# Reading the interface between a nanobody and RelE

The target was the addiction module toxin RelE, from an unclassified Acidobacteriota bacterium.

Target sequence: MHVVSHKAIRIFCREHPDASNGLNRWYKVAKRATWASFVEVKQSCNTADFVAPYIVFDVGGNQYRLIAEINFRRQVLFIRSIMTHKEYGKGAWKS

Starting nanobody: EVQLVESGGGLVQPGGSLRLSCAASGFTLRYYVMSWVRQAPGKGLEWVSYIVGSRGTTNYADSVKGRFTISRDNSKNTLYLQMNSLRAEDTASYYCARRKFMTNDYDVWGQGTLVTVSS

The predicted pose of the binder on its target:
Amino acid sequence: MHVVSHKAIRIFCREHPDASNGLNRWYKVAKRATWASFVEVKQSCNTADFVAPYIVFDVGGNQYRLIAEINFRRQVLFIRSIMTHKEYGKGAWKS
Amino acid sequence: EVQLVESGGGLVQPGGSLRLSCAASGFTLRYYVMSWVRQAPGKGLEWVSYIVGSRGTTNYADSVKGRFTISRDNSKNTLYLQMNSLRAEDTASYYCARRKFMTNDYDVWGQGTLVTVSS
């Protein structure tokens, strides 16, 4: 898929150097992928979760979450946010 | 049509327990952020708890931690709030609500169920 943008990964890795290996592995998988649905995403990334309208990836052995919006028809993946597991649990969805 | 319907409210003594239910129709619960929100008489809305994603990540307001448990049954598309060690200050109308992920926007509300805690 076309992943938009690698800049988000670079910025996050500057702040969290230990995320670099996990995010780079995820990026390679996502770039090579031709996922047509969330079911196919889940086959490649077993811990992926759908929270409408986003897909949430576990990265770095459950230490980090990557929030993505995927256009399956266009084969484009937008990185919307990257955060720690703790930040995800507290969530911007808390009132 | 998207709907949320709460039930299980009532009168209970301090220290007692109640289990609230919220039946959802028109959408799949586990794909959304689901919340319990309460409104005490004459007061504003207070967020109580949420559950998000198929993994069921949960969080609670400090005022209810250790006493309340949010859960769901995906086969019944139903959200629950188990309330233990109830106190007078828990008296409120309890609403289940659907929240858009990564926002403070609640786009579906139930009608509410009244919980009264009094001796």

The site combined strand residues (Asp49 to Val51, Tyr54, Asp58, Ile67 and Met83 among them), a loop bearing Ala52 and Pro53, and a helical stretch near the C terminus that included Tyr88, Ala92 and Trp93. Numbering runs sequentially along each chain rather than following an antibody scheme, and substitutions always refer to the binder.

All structures, and every gain or loss of binding, were computed rather than measured.

## Trial 1: Y50A+G53T+R55K

In CDR2, Tyr50 packed on target Trp93 and hydrogen-bonded to the backbone of target Gly89 and Lys90. Gly53 grazed target Asp49 and Val51, and Arg55 formed a salt bridge with target Asp58. The combination was expected to weaken the complex. No reliable pose emerged, so the cause remained open.

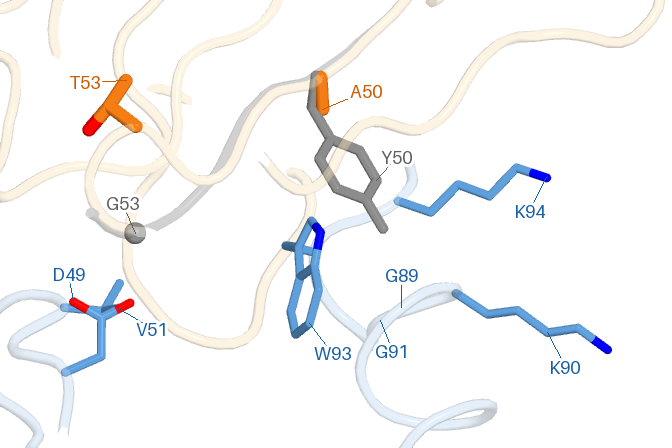
Y50A and G53T, laid onto the earlier pose near target Asp49, Val51 and Trp93, with old side chains gray, new ones orange and target residues blue. The close-ups each come from a single predicted structure, whose polar contacts are dashed; the description keeps to bonds found in a majority of the models.

## Trial 2: Y31N+M102F+T103S

Tyr31 in CDR1 lay against target Phe50 and shared a backbone hydrogen bond with target Ala52. In CDR3, Met102 packed on target Tyr54, Met83 and Trp93, while Thr103 brushed Ala92. The set appeared detrimental to predicted binding. The variant could not be placed confidently, and no substitution could be singled out.

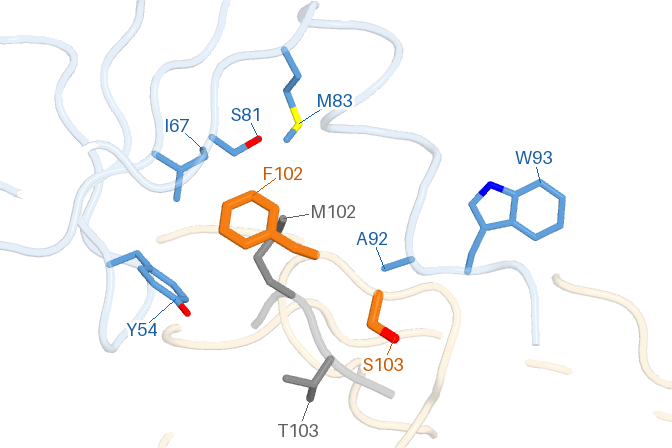
M102F and T103S beside target Tyr54, Ile67, Met83 and Trp93.

## Trial 3: R30D+S54G

Arg30 in CDR1 scarcely reached target Phe50, whereas Ser54 in CDR2 bonded to target Asp49 through both backbone and side chain. With this pair, the modelled complex seemed more loosely bound. Its pose was uncertain, but glycine lacks serine's hydroxyl, a plausible cost.

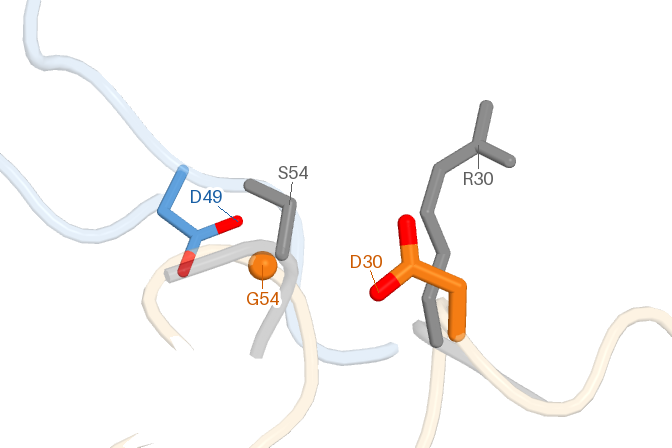
S54G and R30D laid onto the earlier pose, with target Asp49.

## Trial 4: S54T+R55N+F101E

Binder Ser54 and Arg55 held target Asp49 and Asp58, and Phe101 in CDR3 nestled among target Val51, Tyr54, Ile67, Tyr88 and Trp93. Following these substitutions, the binder was predicted to bind more weakly. No dependable pose resulted; giving up a salt bridge and an aromatic ring together may have been too much.

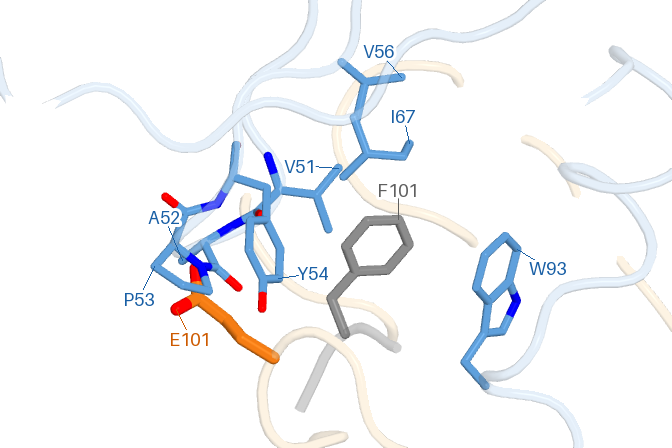
F101E laid onto the earlier pose near target Val51, Tyr54, Ile67 and Trp93.

## Trial 5: N104Y

Asn104 in CDR3 lightly touched target Lys94 and Ser95. N104Y was expected to weaken the complex. The pose became unreliable, and the slight original contacts did not explain why.

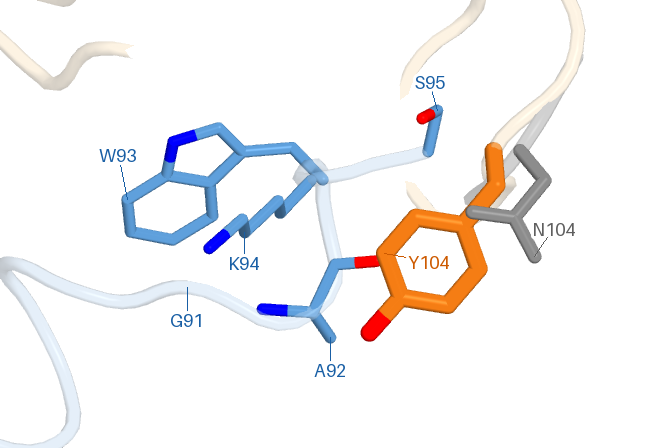
N104Y laid onto the earlier pose beside target Gly91 through Ser95.

## Trial 6: Y31V+V33F+R55Q

In CDR1, Tyr31 met target Phe50 and Ala52, and Val33 rested on target Trp93; binder Arg55 paired with target Asp58. The changes appeared detrimental in the prediction, which again gave no trustworthy pose. Glutamine cannot form a salt bridge, though even the charged lysine had been part of a losing set. The starting design remained the current lead.

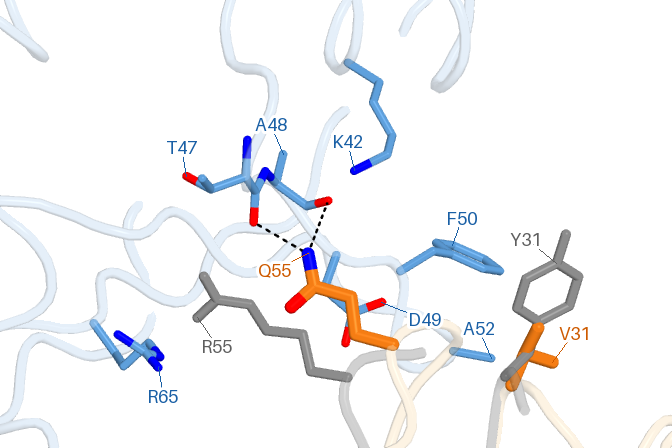
R55Q and Y31V with target Asp49, Phe50, Ala52 and Arg65.

## Trial 7: Y50G+S54T+F101L

Binder Tyr50 contacted target Gly89, Lys90 and Trp93, Ser54 bonded to target Asp49, and Phe101 occupied the hydrophobic patch around target Val51 and Ile67. With all three replaced, the modelled complex seemed more tightly bound, and this became the current lead.

Thr54 preserved the bonds to Asp49, and Leu101 stayed in the patch, trading Trp93 for Ala92. Gly50 hardly touched Trp93, but binder Asn59 now packed on it. Smaller side chains may have let that ring settle differently, although no one substitution could take the credit.

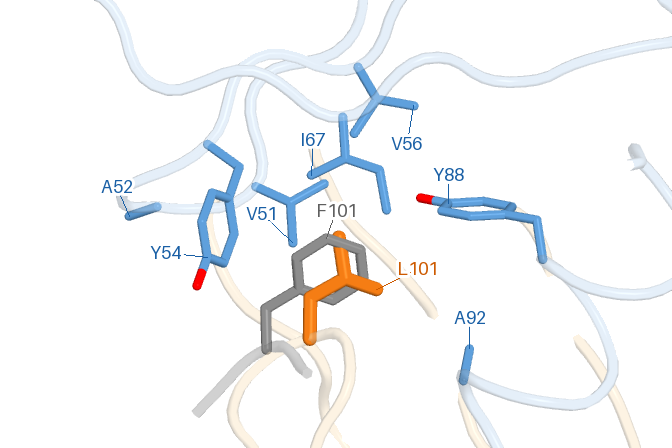
F101L among target Val51, Tyr54, Ile67, Tyr88 and Ala92.

## Trial 8: G53D+L101Q+M102N

Binder Gly53 skimmed target Asp49, Phe50 and Val51. Leu101 sat in the hydrophobic patch, and Met102 now touched target Tyr54, Ile67 and Ser81. Following these substitutions, predicted binding was much weaker, with no credible pose. Making both CDR3 residues polar may have cost packing, and an aspartate near Asp49 could have been repelled.

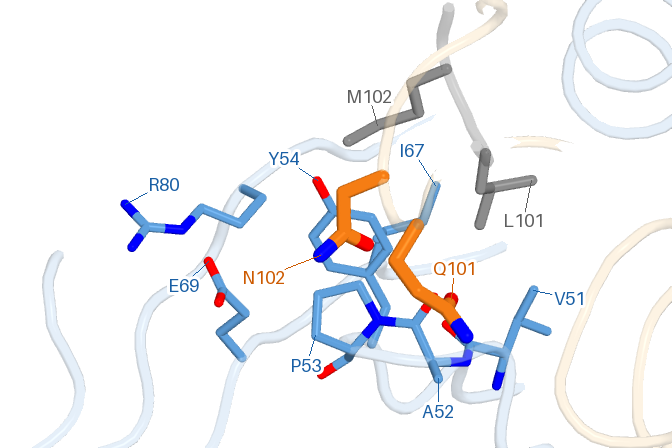
L101Q and M102N laid onto the earlier pose near target Val51, Tyr54 and Ile67.

## Trial 9: Y31F

Binder Tyr31 packed on target Phe50, with its backbone bonded to target Ala52. Y31F was expected to leave the complex about as stable. Phenylalanine kept both interactions, suggesting that the hydroxyl contributed little. The current lead retained tyrosine.

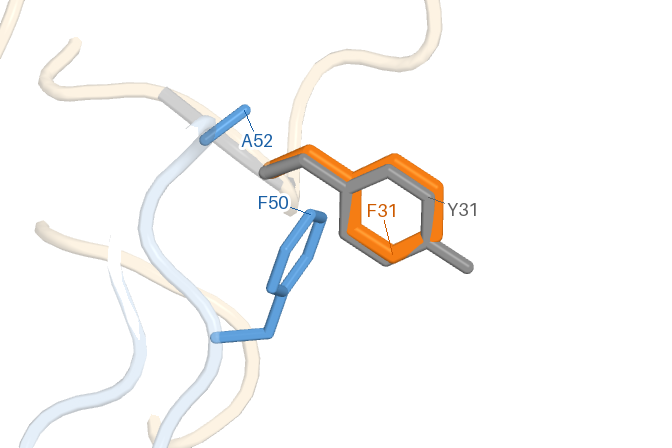
Y31F beside target Phe50 and Ala52.

## Trial 10: R99V

Arg99 in CDR3 hydrogen-bonded to the backbone of target Gly91 and Ala92. R99V appeared beneficial to predicted binding and was carried forward. Valine made no lasting target contact. Binder Val52 moved from target Val51 and Trp93 to Tyr88, and binder Asn59 left Trp93. These contacts did not clearly explain the gain, but arginine's bonds seemed dispensable here.

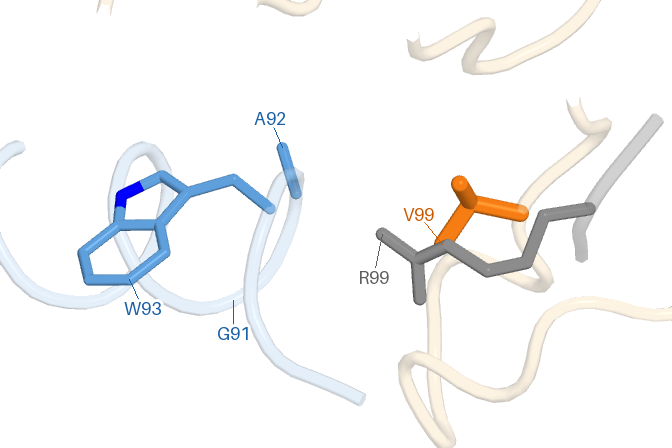
R99V near target Gly91, Ala92 and Trp93.

## Trial 11: L101E

Binder Leu101 packed on target Val51, Tyr54, Ile67 and Tyr88. With L101E, the modelled complex seemed about as tightly bound. The pose shifted, and glutamate lay against target Pro53 and hydrogen-bonded to Tyr54. Binder Val33 and Trp47 picked up target Trp93 and Lys94, respectively, so repositioning probably offset the lost packing. The current lead kept leucine.

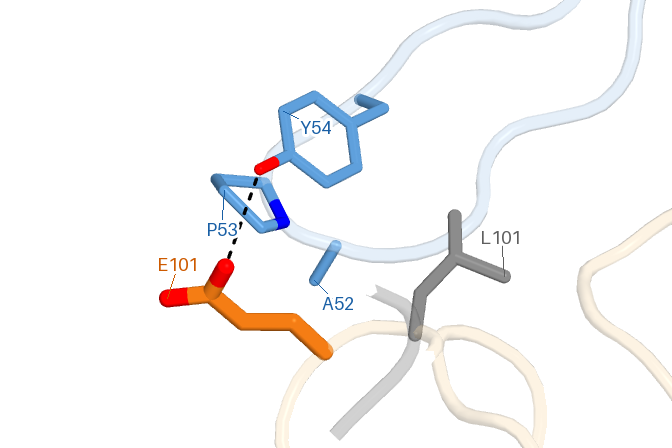
L101E with target Ala52, Pro53 and Tyr54, the old binder laid onto the new pose.

## Trial 12: Y31Q+Y32A+N104Y

Binder Tyr31 met target Phe50 and Ala52, Tyr32 covered Ala52, and Asn104 rested on target Gly91. Following these substitutions, the binder was predicted to bind more weakly. Gln31 retained its predecessor's contacts and Tyr104 extended to target Ala92 and Lys94, but Ala32 lost touch. Removing the ring over Ala52 may have mattered, though N104Y had also been unfavorable alone.

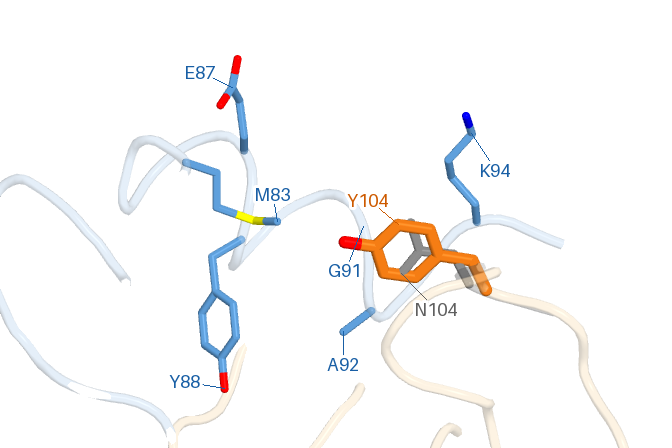
N104Y near target Tyr88, Gly91, Ala92 and Lys94.

## Trial 13: Y31F+G53I+L101N

Binder Tyr31 lay on target Phe50, Gly53 skirted the Asp49 strand, and Leu101 filled the hydrophobic patch. The combination was expected to weaken the complex greatly, and its pose was unresolved. Since Y31F alone had been neutral, suspicion fell on isoleucine crowding the strand or asparagine being too short and polar for the patch.

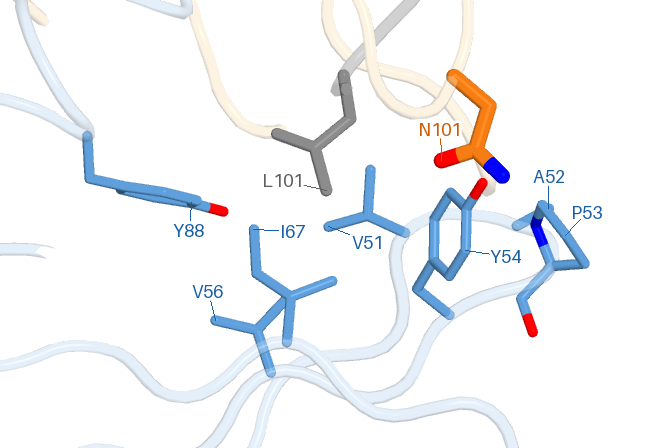
L101N laid onto the earlier pose among target Val51, Tyr54, Ile67 and Tyr88.

## Trial 14: Y32W+V99R+M102F

Binder Tyr32 covered target Ala52, Val99 had no stable contact, and Met102 touched target Tyr54, Ile67, Arg80 and Ser81. The set appeared beneficial to predicted binding and became the current lead.

In a shifted pose, Trp32 still covered Ala52 and the restored Arg99 bonded to the backbone of target Ala92. Phe102 packed on target Tyr54, Ile67, Met83, Tyr88, Gly91 and Ala92, while binder Val52 and Asn59 regained Trp93. A broad ring bridging strands and helix plausibly helped, but M102F was never isolated and had belonged to a losing set in trial 2.

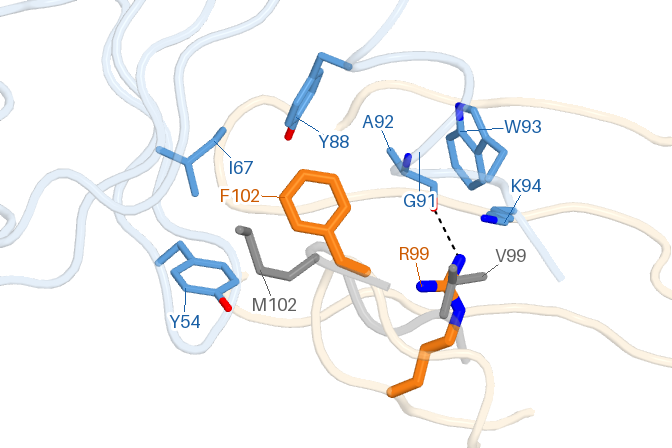
M102F and V99R with target Tyr54, Ile67, Tyr88 and Ala92.

## Trial 15: Y31N+W32Y+K100R

Binder Tyr31 contacted target Phe50, and it joined Trp32 and CDR3 Lys100 around target Ala52; Lys100 also touched Pro53. With these substitutions, the modelled complex seemed more loosely bound. Each replacement kept the same partners, although binder Arg55 lost its backbone bond to target Asp49. Smaller side chains at 31 and 32 may have covered the surface less fully.

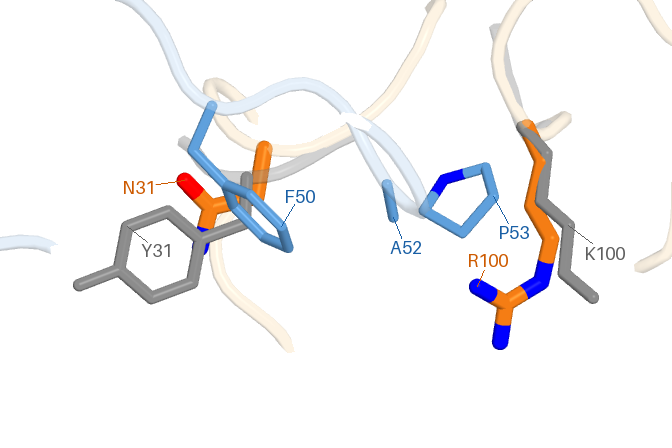
Y31N and K100R beside target Phe50, Ala52 and Pro53.

## Trial 16: V33F+T103S

Binder Val33 only grazed target Val51, as Thr103 did target Lys94. Following this pair, the binder was predicted to bind more strongly, and both substitutions joined the current lead. Phe33 packed on target Ala92 and Trp93, while Ser103 made no steady contact. The ring was the likelier contributor, perhaps using room left by Y50G that had been unavailable in trial 6.

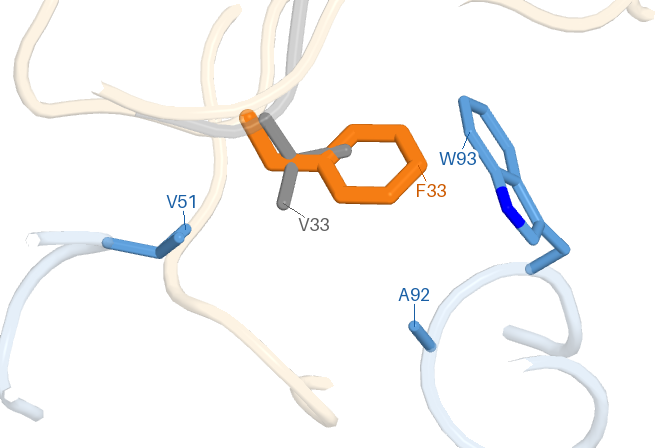
V33F with target Val51, Ala92 and Trp93.

## Trial 17: T57M+F102W+N104Y

Thr57 in CDR2 packed on target Trp93, binder Phe102 bridged the target's strands and helix, and Asn104 brushed target Ser95. These changes were expected to weaken the complex greatly. No convincing pose was found. Tryptophan may have overfilled the space at 102, and the previously unfavorable Tyr104 was again present.

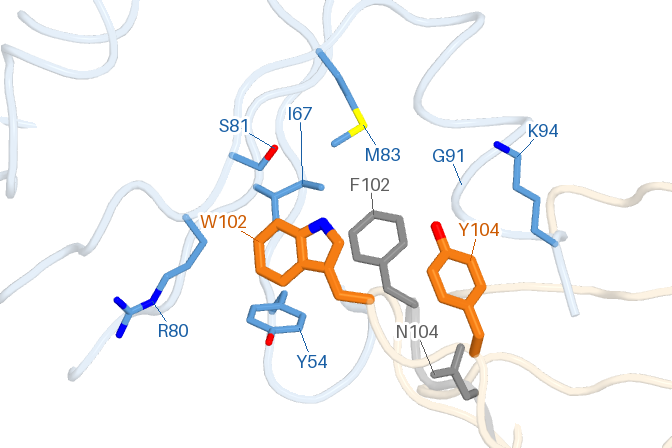
F102W and N104Y near target Tyr54, Ile67, Met83 and Lys94.

## Trial 18: W32Y+L101F+F102L

Binder Trp32 covered target Ala52. Leu101 bonded to that residue's backbone and packed on target Val51, Tyr54, Tyr88 and Ala92, beside the broadly engaged Phe102. The set appeared severely detrimental to predicted binding.

Tyr32 still covered Ala52, and Phe101 reached target Ile67 but lost Ala92 and the backbone bond. Leu102 touched only Tyr54, while binder Thr54 lost packing on target Phe38 and a bond to Phe50. The placement of the ring within CDR3 probably mattered more than overall hydrophobicity.

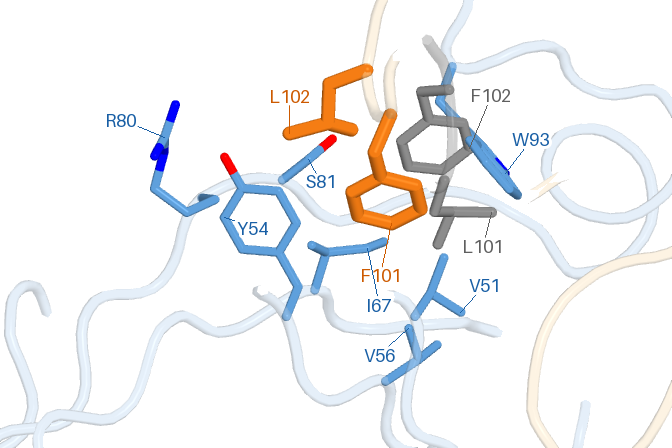
L101F and F102L among target Val51, Tyr54, Ile67 and Trp93.

## What the predictions favor against RelE

The best design came from trial 16 and differed from the start by Y32W+V33F+Y50G+S54T+F101L+M102F+T103S. It was predicted to bind far better, with a confidently modelled interface.

Final nanobody: EVQLVESGGGLVQPGGSLRLSCAASGFTLRYWFMSWVRQAPGKGLEWVSGIVGTRGTTNYADSVKGRFTISRDNSKNTLYLQMNSLRAEDTASYYCARRKLFSNDYDVWGQGTLVTVSS

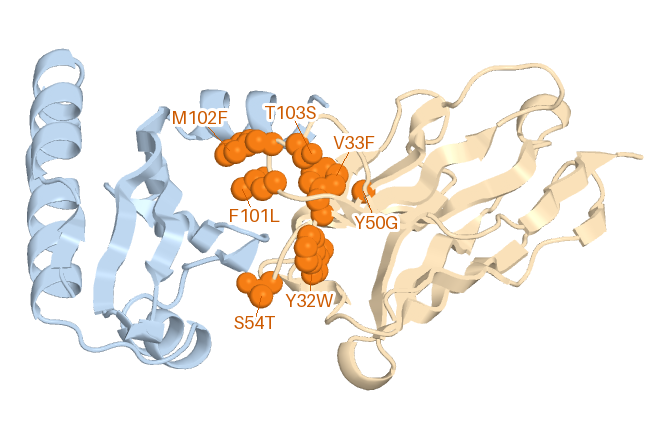
The final complex, with the target pale blue, the binder pale orange and side chains that differ from the start as orange spheres.

The predictions favored filling the patch around target Val51, Tyr54, Ile67 and Tyr88 with binder Leu101 and Phe102, although glutamate at 101 was tolerated in a shifted pose. They favored aromatic residues at binder positions 31 and 32 over target Phe50 and Ala52, and Phe33 against target Trp93, alongside Gly50. Binder Trp47, Val52, Thr57 and Asn59 completed the packing around Trp93.

On the polar side, the models favored a small hydroxyl residue at binder position 54 for target Asp49, and Arg55 for target Asp58, despite the nearby like charge of target Arg65. Binder position 99 accepted valine or arginine, depending on context.

The predictions argued against tyrosine at binder position 104. More tentatively, since these changes came only in combinations, they discouraged replacing Gly53 or Arg55, putting small residues at 31 or 32, reversing the Leu101 and Phe102 pair, and using asparagine or tryptophan at 102.